# Fitting an antibody to the helices of ribosomal protein L29

Let us begin with a histidine. It sat on a helix of our target, the 50S ribosomal protein L29 from Rhodobacterales, and in the starting model it met two tyrosines of an antibody Fv. Every structure and binding outcome here came from computation, and none from measurement.

The target: MTRPNPNFDLTVEDVDLIETALCQSQKILSQRHLSYEHSAHIEGGASQEKAVRTKEALGRIQSLLGRLQTQKAGGAPAAGLS

The starting antibody: VH: QVQLVQSGAEVKKPGSSVKVSCKASGGSSSTDLISWVRQAPGQGLEWMGWIILGFGVTNYAQKFQGRVIITADESSNTAYMELNSLKSEDTAVYYCAKYPSSSGSSSSGSVSYYAWIWGQGTMVTVSS VL: DIVLTQTPLSLPVSLGDQASISCRSSQSLVGSSGNSVLHWYLQKPGQSPKLLIYKASNRISGVPDRFSGSGSGTDFTLKISRVEAEDLGVYFCSQDLNFPVMTFGAGTKLELK

Predicted starting complex, target first:
Amino acid sequence: MTRPNPNFDLTVEDVDLIETALCQSQKILSQRHLSYEHSAHIEGGASQEKAVRTKEALGRIQSLLGRLQTQKAGGAPAAGLS
Amino acid sequence: QVQLVQSGAEVKKPGSSVKVSCKASGGSSSTDLISWVRQAPGQGLEWMGWIILGFGVTNYAQKFQGRVIITADESSNTAYMELNSLKSEDTAVYYCAKYPSSSGSSSSGSVSYYAWIWGQGTMVTVSS
Amino acid sequence: DIVLTQTPLSLPVSLGDQASISCRSSQSLVGSSGNSVLHWYLQKPGQSPKLLIYKASNRISGVPDRFSGSGSGTDFTLKISRVEAEDLGVYFCSQDLNFPVMTFGAGTKLELK
Repeated sequence: MTRPNPNFDLTVEDVDLIETALCQSQKILSQRHLSYEHSAHIEGGASQEKAVRTKEALGRIQSLLGRLQTQKAGGAPAAGLS
Repeated sequence: QVQLVQSGAEVKKPGSSVKVSCKASGGSSSTDLISWVRQAPGQGLEWMGWIILGFGVTNYAQKFQGRVIITADESSNTAYMELNSLKSEDTAVYYCAKYPSSSGSSSSGSVSYYAWIWGQGTMVTVSS
Repeated sequence: DIVLTQTPLSLPVSLGDQASISCRSSQSLVGSSGNSVLHWYLQKPGQSPKLLIYKASNRISGVPDRFSGSGSGTDFTLKISRVEAEDLGVYFCSQDLNFPVMTFGAGTKLELK
């Protein structure tokens, strides 16, 4: 069974598209997180878990955007990116 | 402990604009929700709009749509409310308020649900 | 928009009196969980509003038990069993059924006779 390929051929234009999609996702998820957080005060349970998972997803997106911006600005991808 | 500190009182002429700042001290998050609410002298509270601090997502009350602009500077933990085309009816105290990011907290009950954290208010007087 | 109508707008009292303030909503405030999303604030002179009661009847930690909230759906009441000097100020009902959009009642001024 082969391992997933860790290396990707992406143009700057492809990265720009990915960044745009991630920013749109942040706007949606930030509103959804607020809705879940508010509902958790009323209902608890599943709304609380959804609020936590949504906030975690926002953090991952922020980290990825930071890495993409750094690498675009002058960082070459590391050889053999795993 | 979070505190909201607003810019100082302003006196404005009709037709001009005002921009009120609201700085969160004691920490903030990109997911923080800041609302703006005003209170004319002797009157009730009137919600104007909200912003999600780090993402610039906004919503405005219909009454203020087209005249209010709410922005944020995440690096300084500061939200701004700009109200344009001022009229004498816009004379009011303008408050910012932050929705608490709360879990039901420990058995001590230290986190209060729905207990918005309010700034001290900014008096804006519009007189000709 | 959901309109909240408070009565009375002014409530003169003597210290030790019972006070009762009404809030009527133009629409049902029952949320998806069955709770009524109606809250009560006190604003003392020169201060920002402070939350007293959330979801119709739940006191915020530190609020004295002489404050009680009741009602559901469209009709709500805040009662103060024995008014103290520190209770004077303006009381607002508030709703956020469509959070984070909110509206407020016009307020009830609790003042000495």

H: and L: mark the heavy and light chains, each numbered sequentially, and unprefixed residues belong to the target, so our histidine was H41. A script chose the substitutions, and each mutant was compared with the parent sequence, meaning the best design up to then.

## 1. H:L33->F

For H:L33->F, predicted affinity declined from the parent sequence. The leucine in CDR-H1 had rested against target L34, and the mutant could not be placed with confidence. Perhaps a rigid ring was too bulky for this leucine-to-leucine contact.

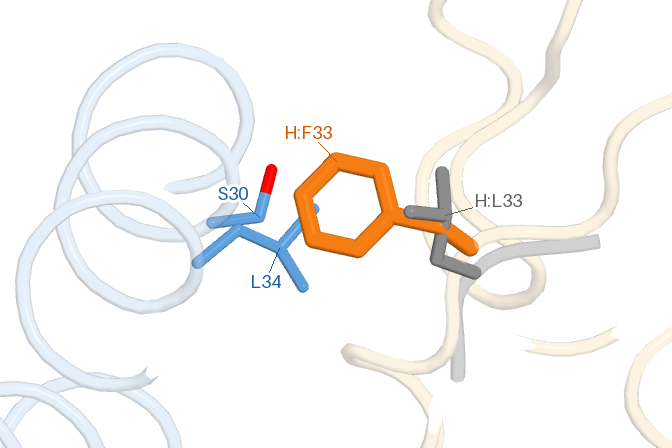
H:L33->F beside S30 and L34, with the old side chain gray, the new one orange and target residues blue. These views use one predicted model apiece and draw its polar contacts as dashes; the discussion ignores those that don't recur across predictions.

## 2. H:I52->L

Relative to the parent sequence, H:I52->L was predicted to bind worse. The CDR-H2 isoleucine had nestled against S30, Q31 and L34, whereas leucine gave no reliable pose. These side chains are isomers, so the position of the branch probably mattered.

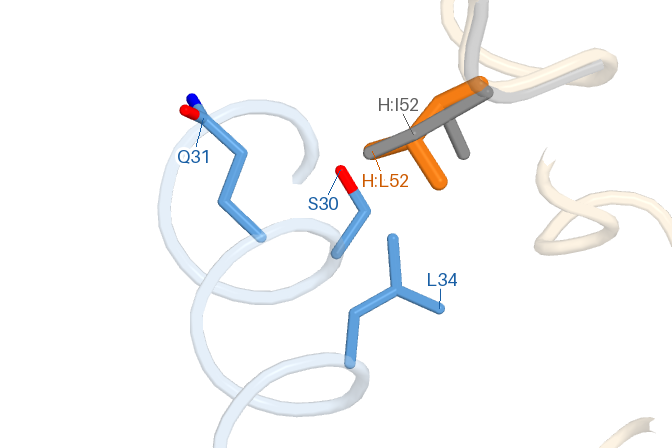
H:I52->L beside S30, Q31 and L34.

## 3. H:V57->P + H:Y113->W + L:N35->L

Together, H:V57->P + H:Y113->W + L:N35->L left the antibody binding far less tightly in the prediction. The valine had touched K27 and Q31, the tyrosine had grazed H41, and the asparagine had lain against I42. No dependable pose emerged. Proline restricts a backbone, tryptophan adds bulk and leucine removes a polar group, and any of these could have been responsible.

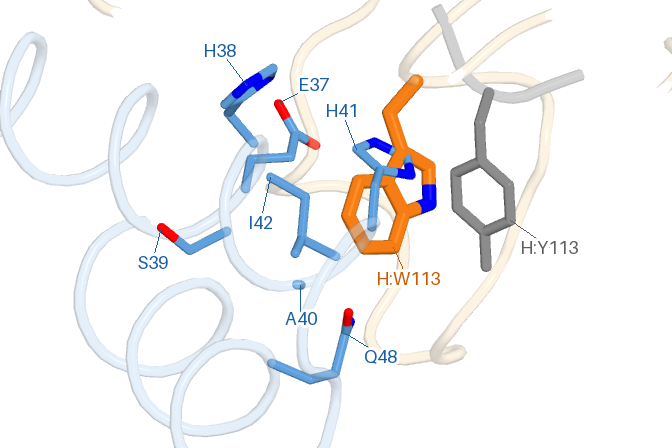
H:Y113->W near H38, H41, I42 and Q48.

## 4. H:F55->E

Against H:F55->E, the parent sequence was computed to be much the better binder. This CDR-H2 ring had covered Q26, S30 and L58, and the mutant's placement was uncertain. Putting a charge against a partly greasy patch was plausibly costly.

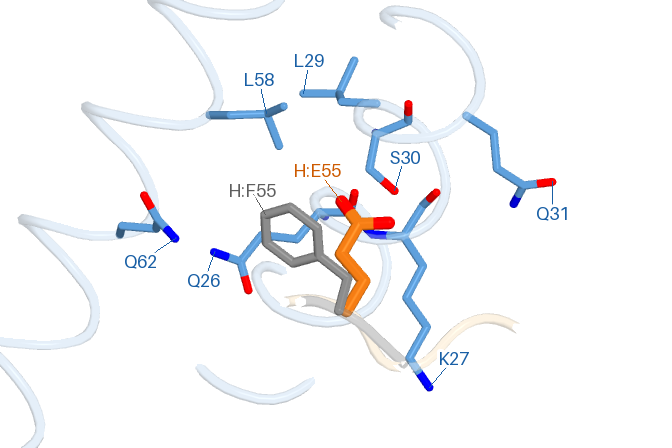
H:F55->E near Q26, S30, L58 and Q62.

## 5. H:F55->L

The predicted binding outlook for H:F55->L was negative. Leucine kept the position hydrophobic, yet no trustworthy pose showed it replacing the ring on Q26, S30 and L58. Greasiness alone was apparently insufficient.

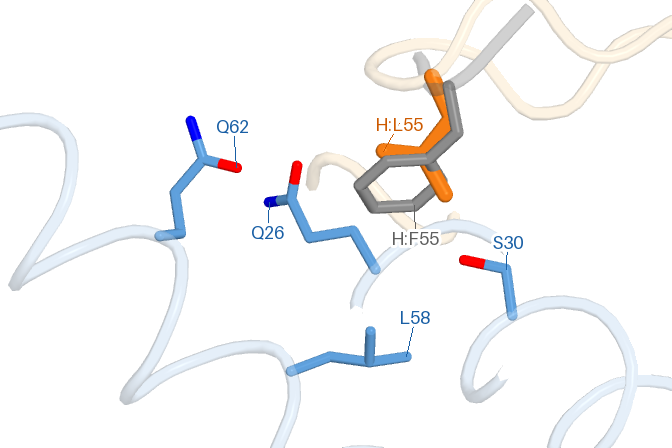
H:F55->L beside Q26, S30, L58 and Q62.

## 6. H:F55->T

With H:F55->T, computed affinity fell below that of the parent sequence. Threonine, small and partly polar, had less surface to offer Q26, S30 and L58, and the complex was again poorly defined. All three replacements suggested that this patch preferred a broad aromatic face.

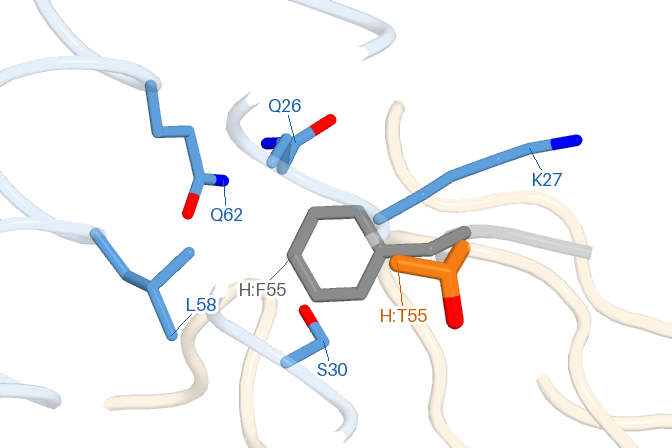
H:F55->T beside Q26, K27, S30 and L58.

## 7. H:Y113->F

Compared with the parent sequence, H:Y113->F was predicted to bind about the same, and it was not kept. The CDR-H3 tyrosine had only brushed H41, while phenylalanine settled against it. Meanwhile H:Y99 lost its hydrogen bond to that histidine, so gain and loss may have cancelled.

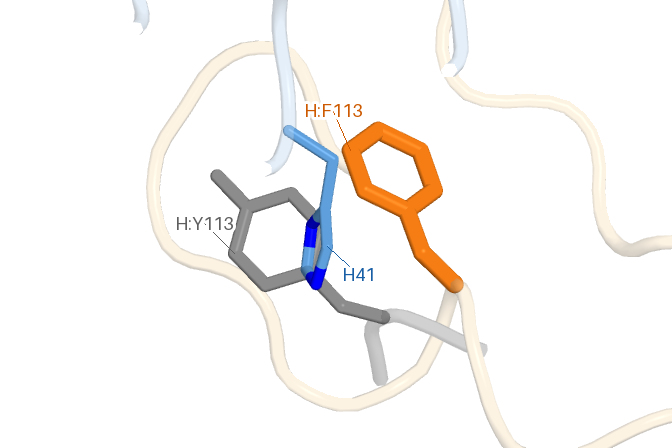
H:Y113->F beside H41.

## 8. H:Y114->N

H:Y114->N left the antibody binding more tightly in the model, and this mutant became the parent sequence. The CDR-H3 tyrosine had leaned on H41, which asparagine hardly reached. Elsewhere, the backbone of H:S102 gained a hydrogen bond to target K55. Removing a bulky ring may have let the loop sit more comfortably.

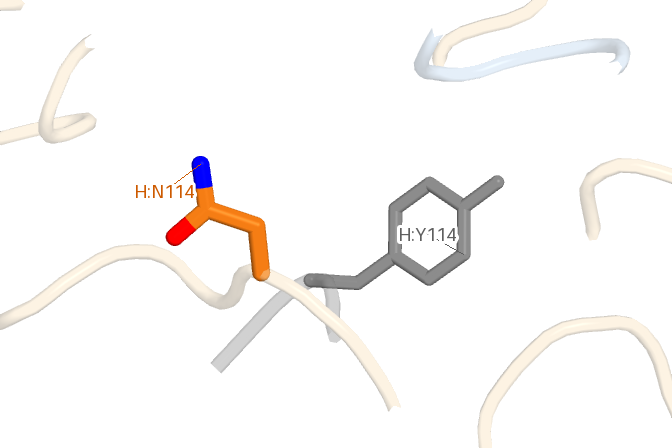
H:Y114->N, with no target residue close enough to be drawn.

## 9. L:G31->S

With L:G31->S in place, the mutant was predicted to outperform the parent sequence, and it took over that role. Glycine in CDR-L1 had scarcely met I42, but serine supplied a hydroxyl and hydrogen-bonded to E43, a natural pairing with a carboxylate.

The pose also shifted. H:I52 gained packing against Q31 and H:Y99 against H38, while H:S102 bonded to Q48. In exchange, H:W50 left L34, and H:S101 and H:S102 lost their bonds to target K55. The benefit may therefore have reflected the whole rearrangement.

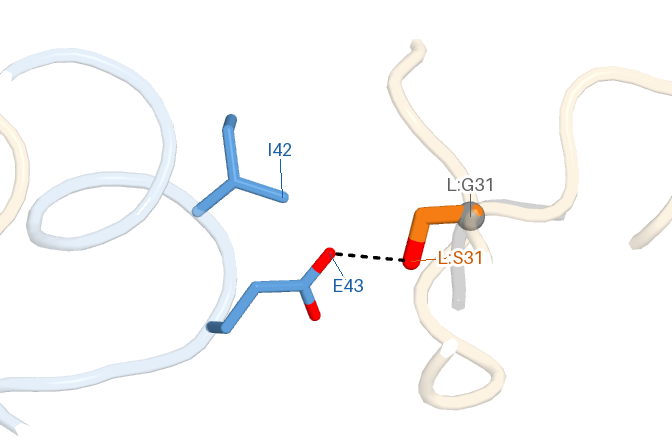
L:G31->S beside I42 and E43.

## 10. H:F55->Y + H:T58->S + H:S103->T

For H:F55->Y + H:T58->S + H:S103->T, the computed binding outlook was positive, and all three entered the parent sequence. By now the phenylalanine had been covering only Q26 and S30, and tyrosine reached L58 as well. H:S58, like the threonine before it, made no lasting contact, while H:T103 newly skimmed H33, E37 and K55.

The backbone of L:D96 gained a hydrogen bond to H38, and H:S102 lost its bond to Q48. The result fitted the aromatic preference, although no single substitution could take the credit.

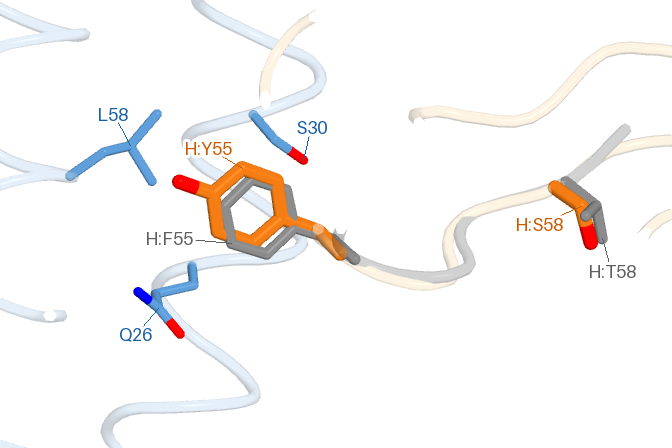
H:F55->Y + H:T58->S, with Q26, S30 and L58.

## 11. H:V57->S

H:V57->S brought a decline in predicted affinity. Valine in CDR-H2 had pressed against K27 and Q31. Serine kept the Q31 contact and hydrogen-bonded to S30 and the backbone of K27. Why would new bonds not help? Polar groups must give up water to pair, so the bonds may not have repaid the lost nonpolar packing.

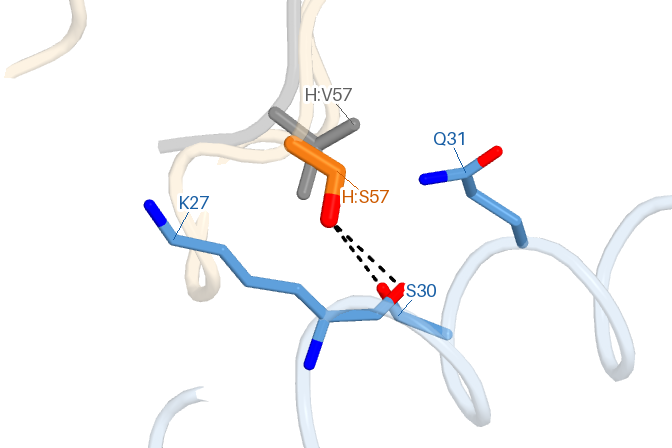
H:V57->S beside K27, S30 and Q31.

## 12. H:Y55->F + H:T103->S + L:P100->L

Relative to the parent sequence, H:Y55->F + H:T103->S + L:P100->L was expected to bind far worse. Phenylalanine retained the tyrosine's partners, H:S103 lightly touched V52 and K55, and the CDR-L3 leucine met H38 where proline had made no steady contact.

Elsewhere, H:W50 gained contact with L34, H:S101 with K55 and L:S31 with I42, but H:I52 left Q31, H:V57 left K27 and H:Y99 left H38. Losing the proline may have reshaped its loop, though its effect could not be separated from the two reversions.

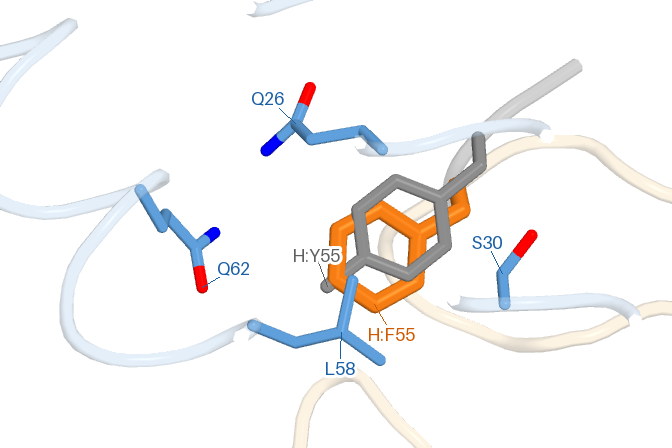
H:Y55->F beside Q26, S30, L58 and Q62.

## 13. L:V37->Y

L:V37->Y left the antibody with a weaker predicted grip. Like the CDR-L1 valine, tyrosine lay against I42, and it also reached H38 and hydrogen-bonded to E43. However, H:Y99 lost its bond to H41, and H:V111 came away from H41 and Q48. The larger residue seemed to gain its contacts at the expense of CDR-H3.

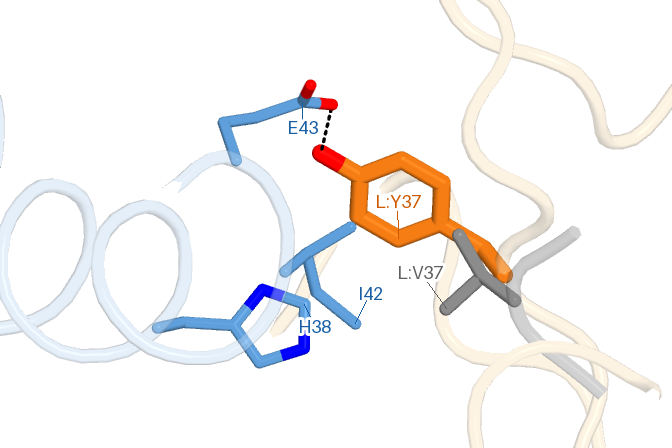
L:V37->Y beside H38, I42 and E43.

## 14. L:D96->A

Set against L:D96->A, the parent sequence was by far the better predicted binder. This CDR-L3 aspartate had held H38 through packing and through both backbone and side-chain hydrogen bonds. Alanine yielded no convincing pose, suggesting that the carboxylate was an important partner for the histidine.

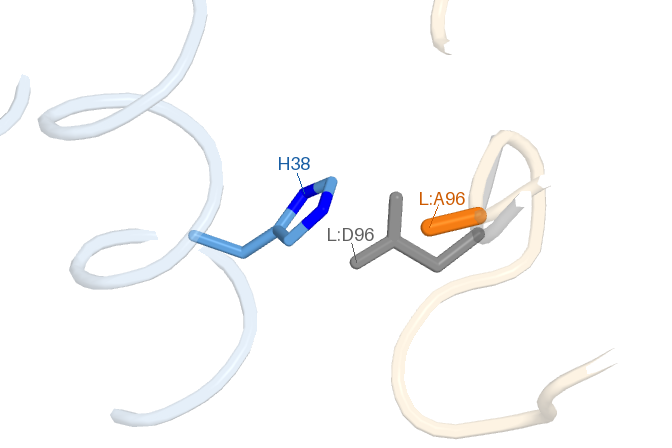
L:D96->A beside H38.

## 15. H:P100->L + H:S102->R + L:F99->Q

For H:P100->L + H:S102->R + L:F99->Q, the modelled binding outlook was strongly negative. The proline had grazed E37 and H41, the serine had hydrogen-bonded to E37, and the phenylalanine had covered L34 and H38. Arginine might have seemed a good match for E37, but with three changes and no secure pose, the cause stayed unresolved.

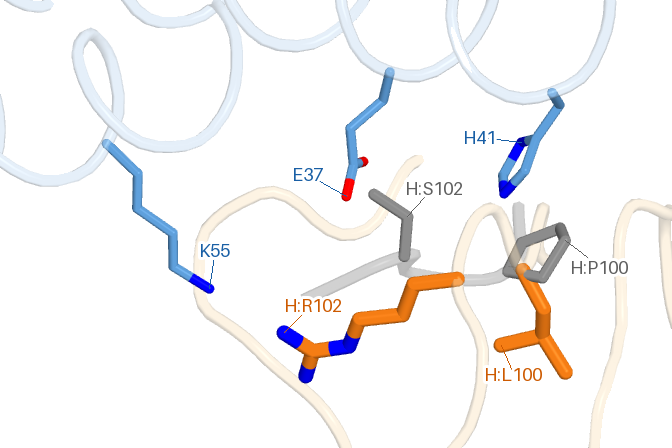
H:S102->R + H:P100->L, with E37, H41 and K55.

## 16. H:Y99->V + H:S101->K + H:T103->S

With H:Y99->V + H:S101->K + H:T103->S, predicted affinity dropped steeply. The tyrosine had rested on H38 and H41 and hydrogen-bonded to the latter, H:S101 had bonded to E37, and H:T103 had made only glancing contacts. The mutant could not be positioned reliably. Losing the ring or crowding E37 could have contributed, but neither was tested alone.

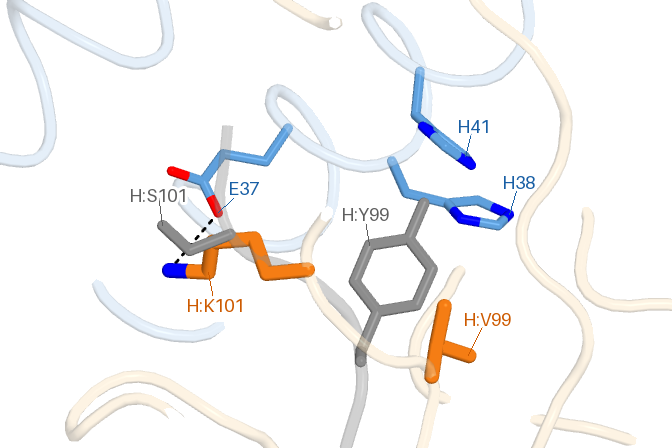
H:Y99->V + H:S101->K, with E37, H38 and H41.

## What this target wanted

The best design was mutant 10: VH: QVQLVQSGAEVKKPGSSVKVSCKASGGSSSTDLISWVRQAPGQGLEWMGWIILGYGVSNYAQKFQGRVIITADESSNTAYMELNSLKSEDTAVYYCAKYPSSTGSSSSGSVSYNAWIWGQGTMVTVSS VL: DIVLTQTPLSLPVSLGDQASISCRSSQSLVSSSGNSVLHWYLQKPGQSPKLLIYKASNRISGVPDRFSGSGSGTDFTLKISRVEAEDLGVYFCSQDLNFPVMTFGAGTKLELK

It carried H:F55->Y + H:T58->S + H:S103->T + H:Y114->N + L:G31->S. It was predicted to bind far better than the start, with moderate confidence in its interface.

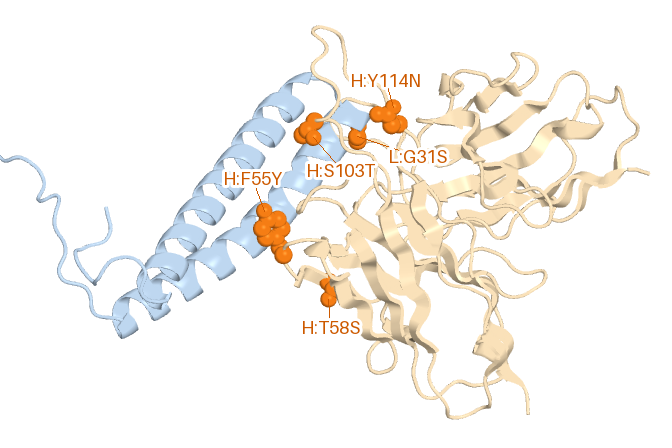
The final complex, with the target pale blue, the antibody pale orange and side chains that differ from the start as orange spheres.

So what did the predictions favor? At one end of the site, they favored closely fitted packing: an aromatic ring such as H:Y55 over Q26, S30 and L58, and the aliphatic H:L33, H:I52 and H:V57 along the stretch from K27 to L34.

Farther along, they favored polar partners, with L:D96 on H38 and the small hydroxyl of L:S31 on E43. The best model also placed H:Y99 on H38 and H41, H:S101 and H:S102 on E37, and L:F99 on L34 and H38, although these positions were changed only in combination.

The predictions disfavored removing the CDR-H2 aromatic ring or the CDR-L3 carboxylate, trading H:V57 for serine, and enlarging H:L33 or L:V37 into aromatics. Beside our opening histidine, they even preferred the smaller H:N114 to a tyrosine that made more contact, a reminder to judge each substitution by the whole interface.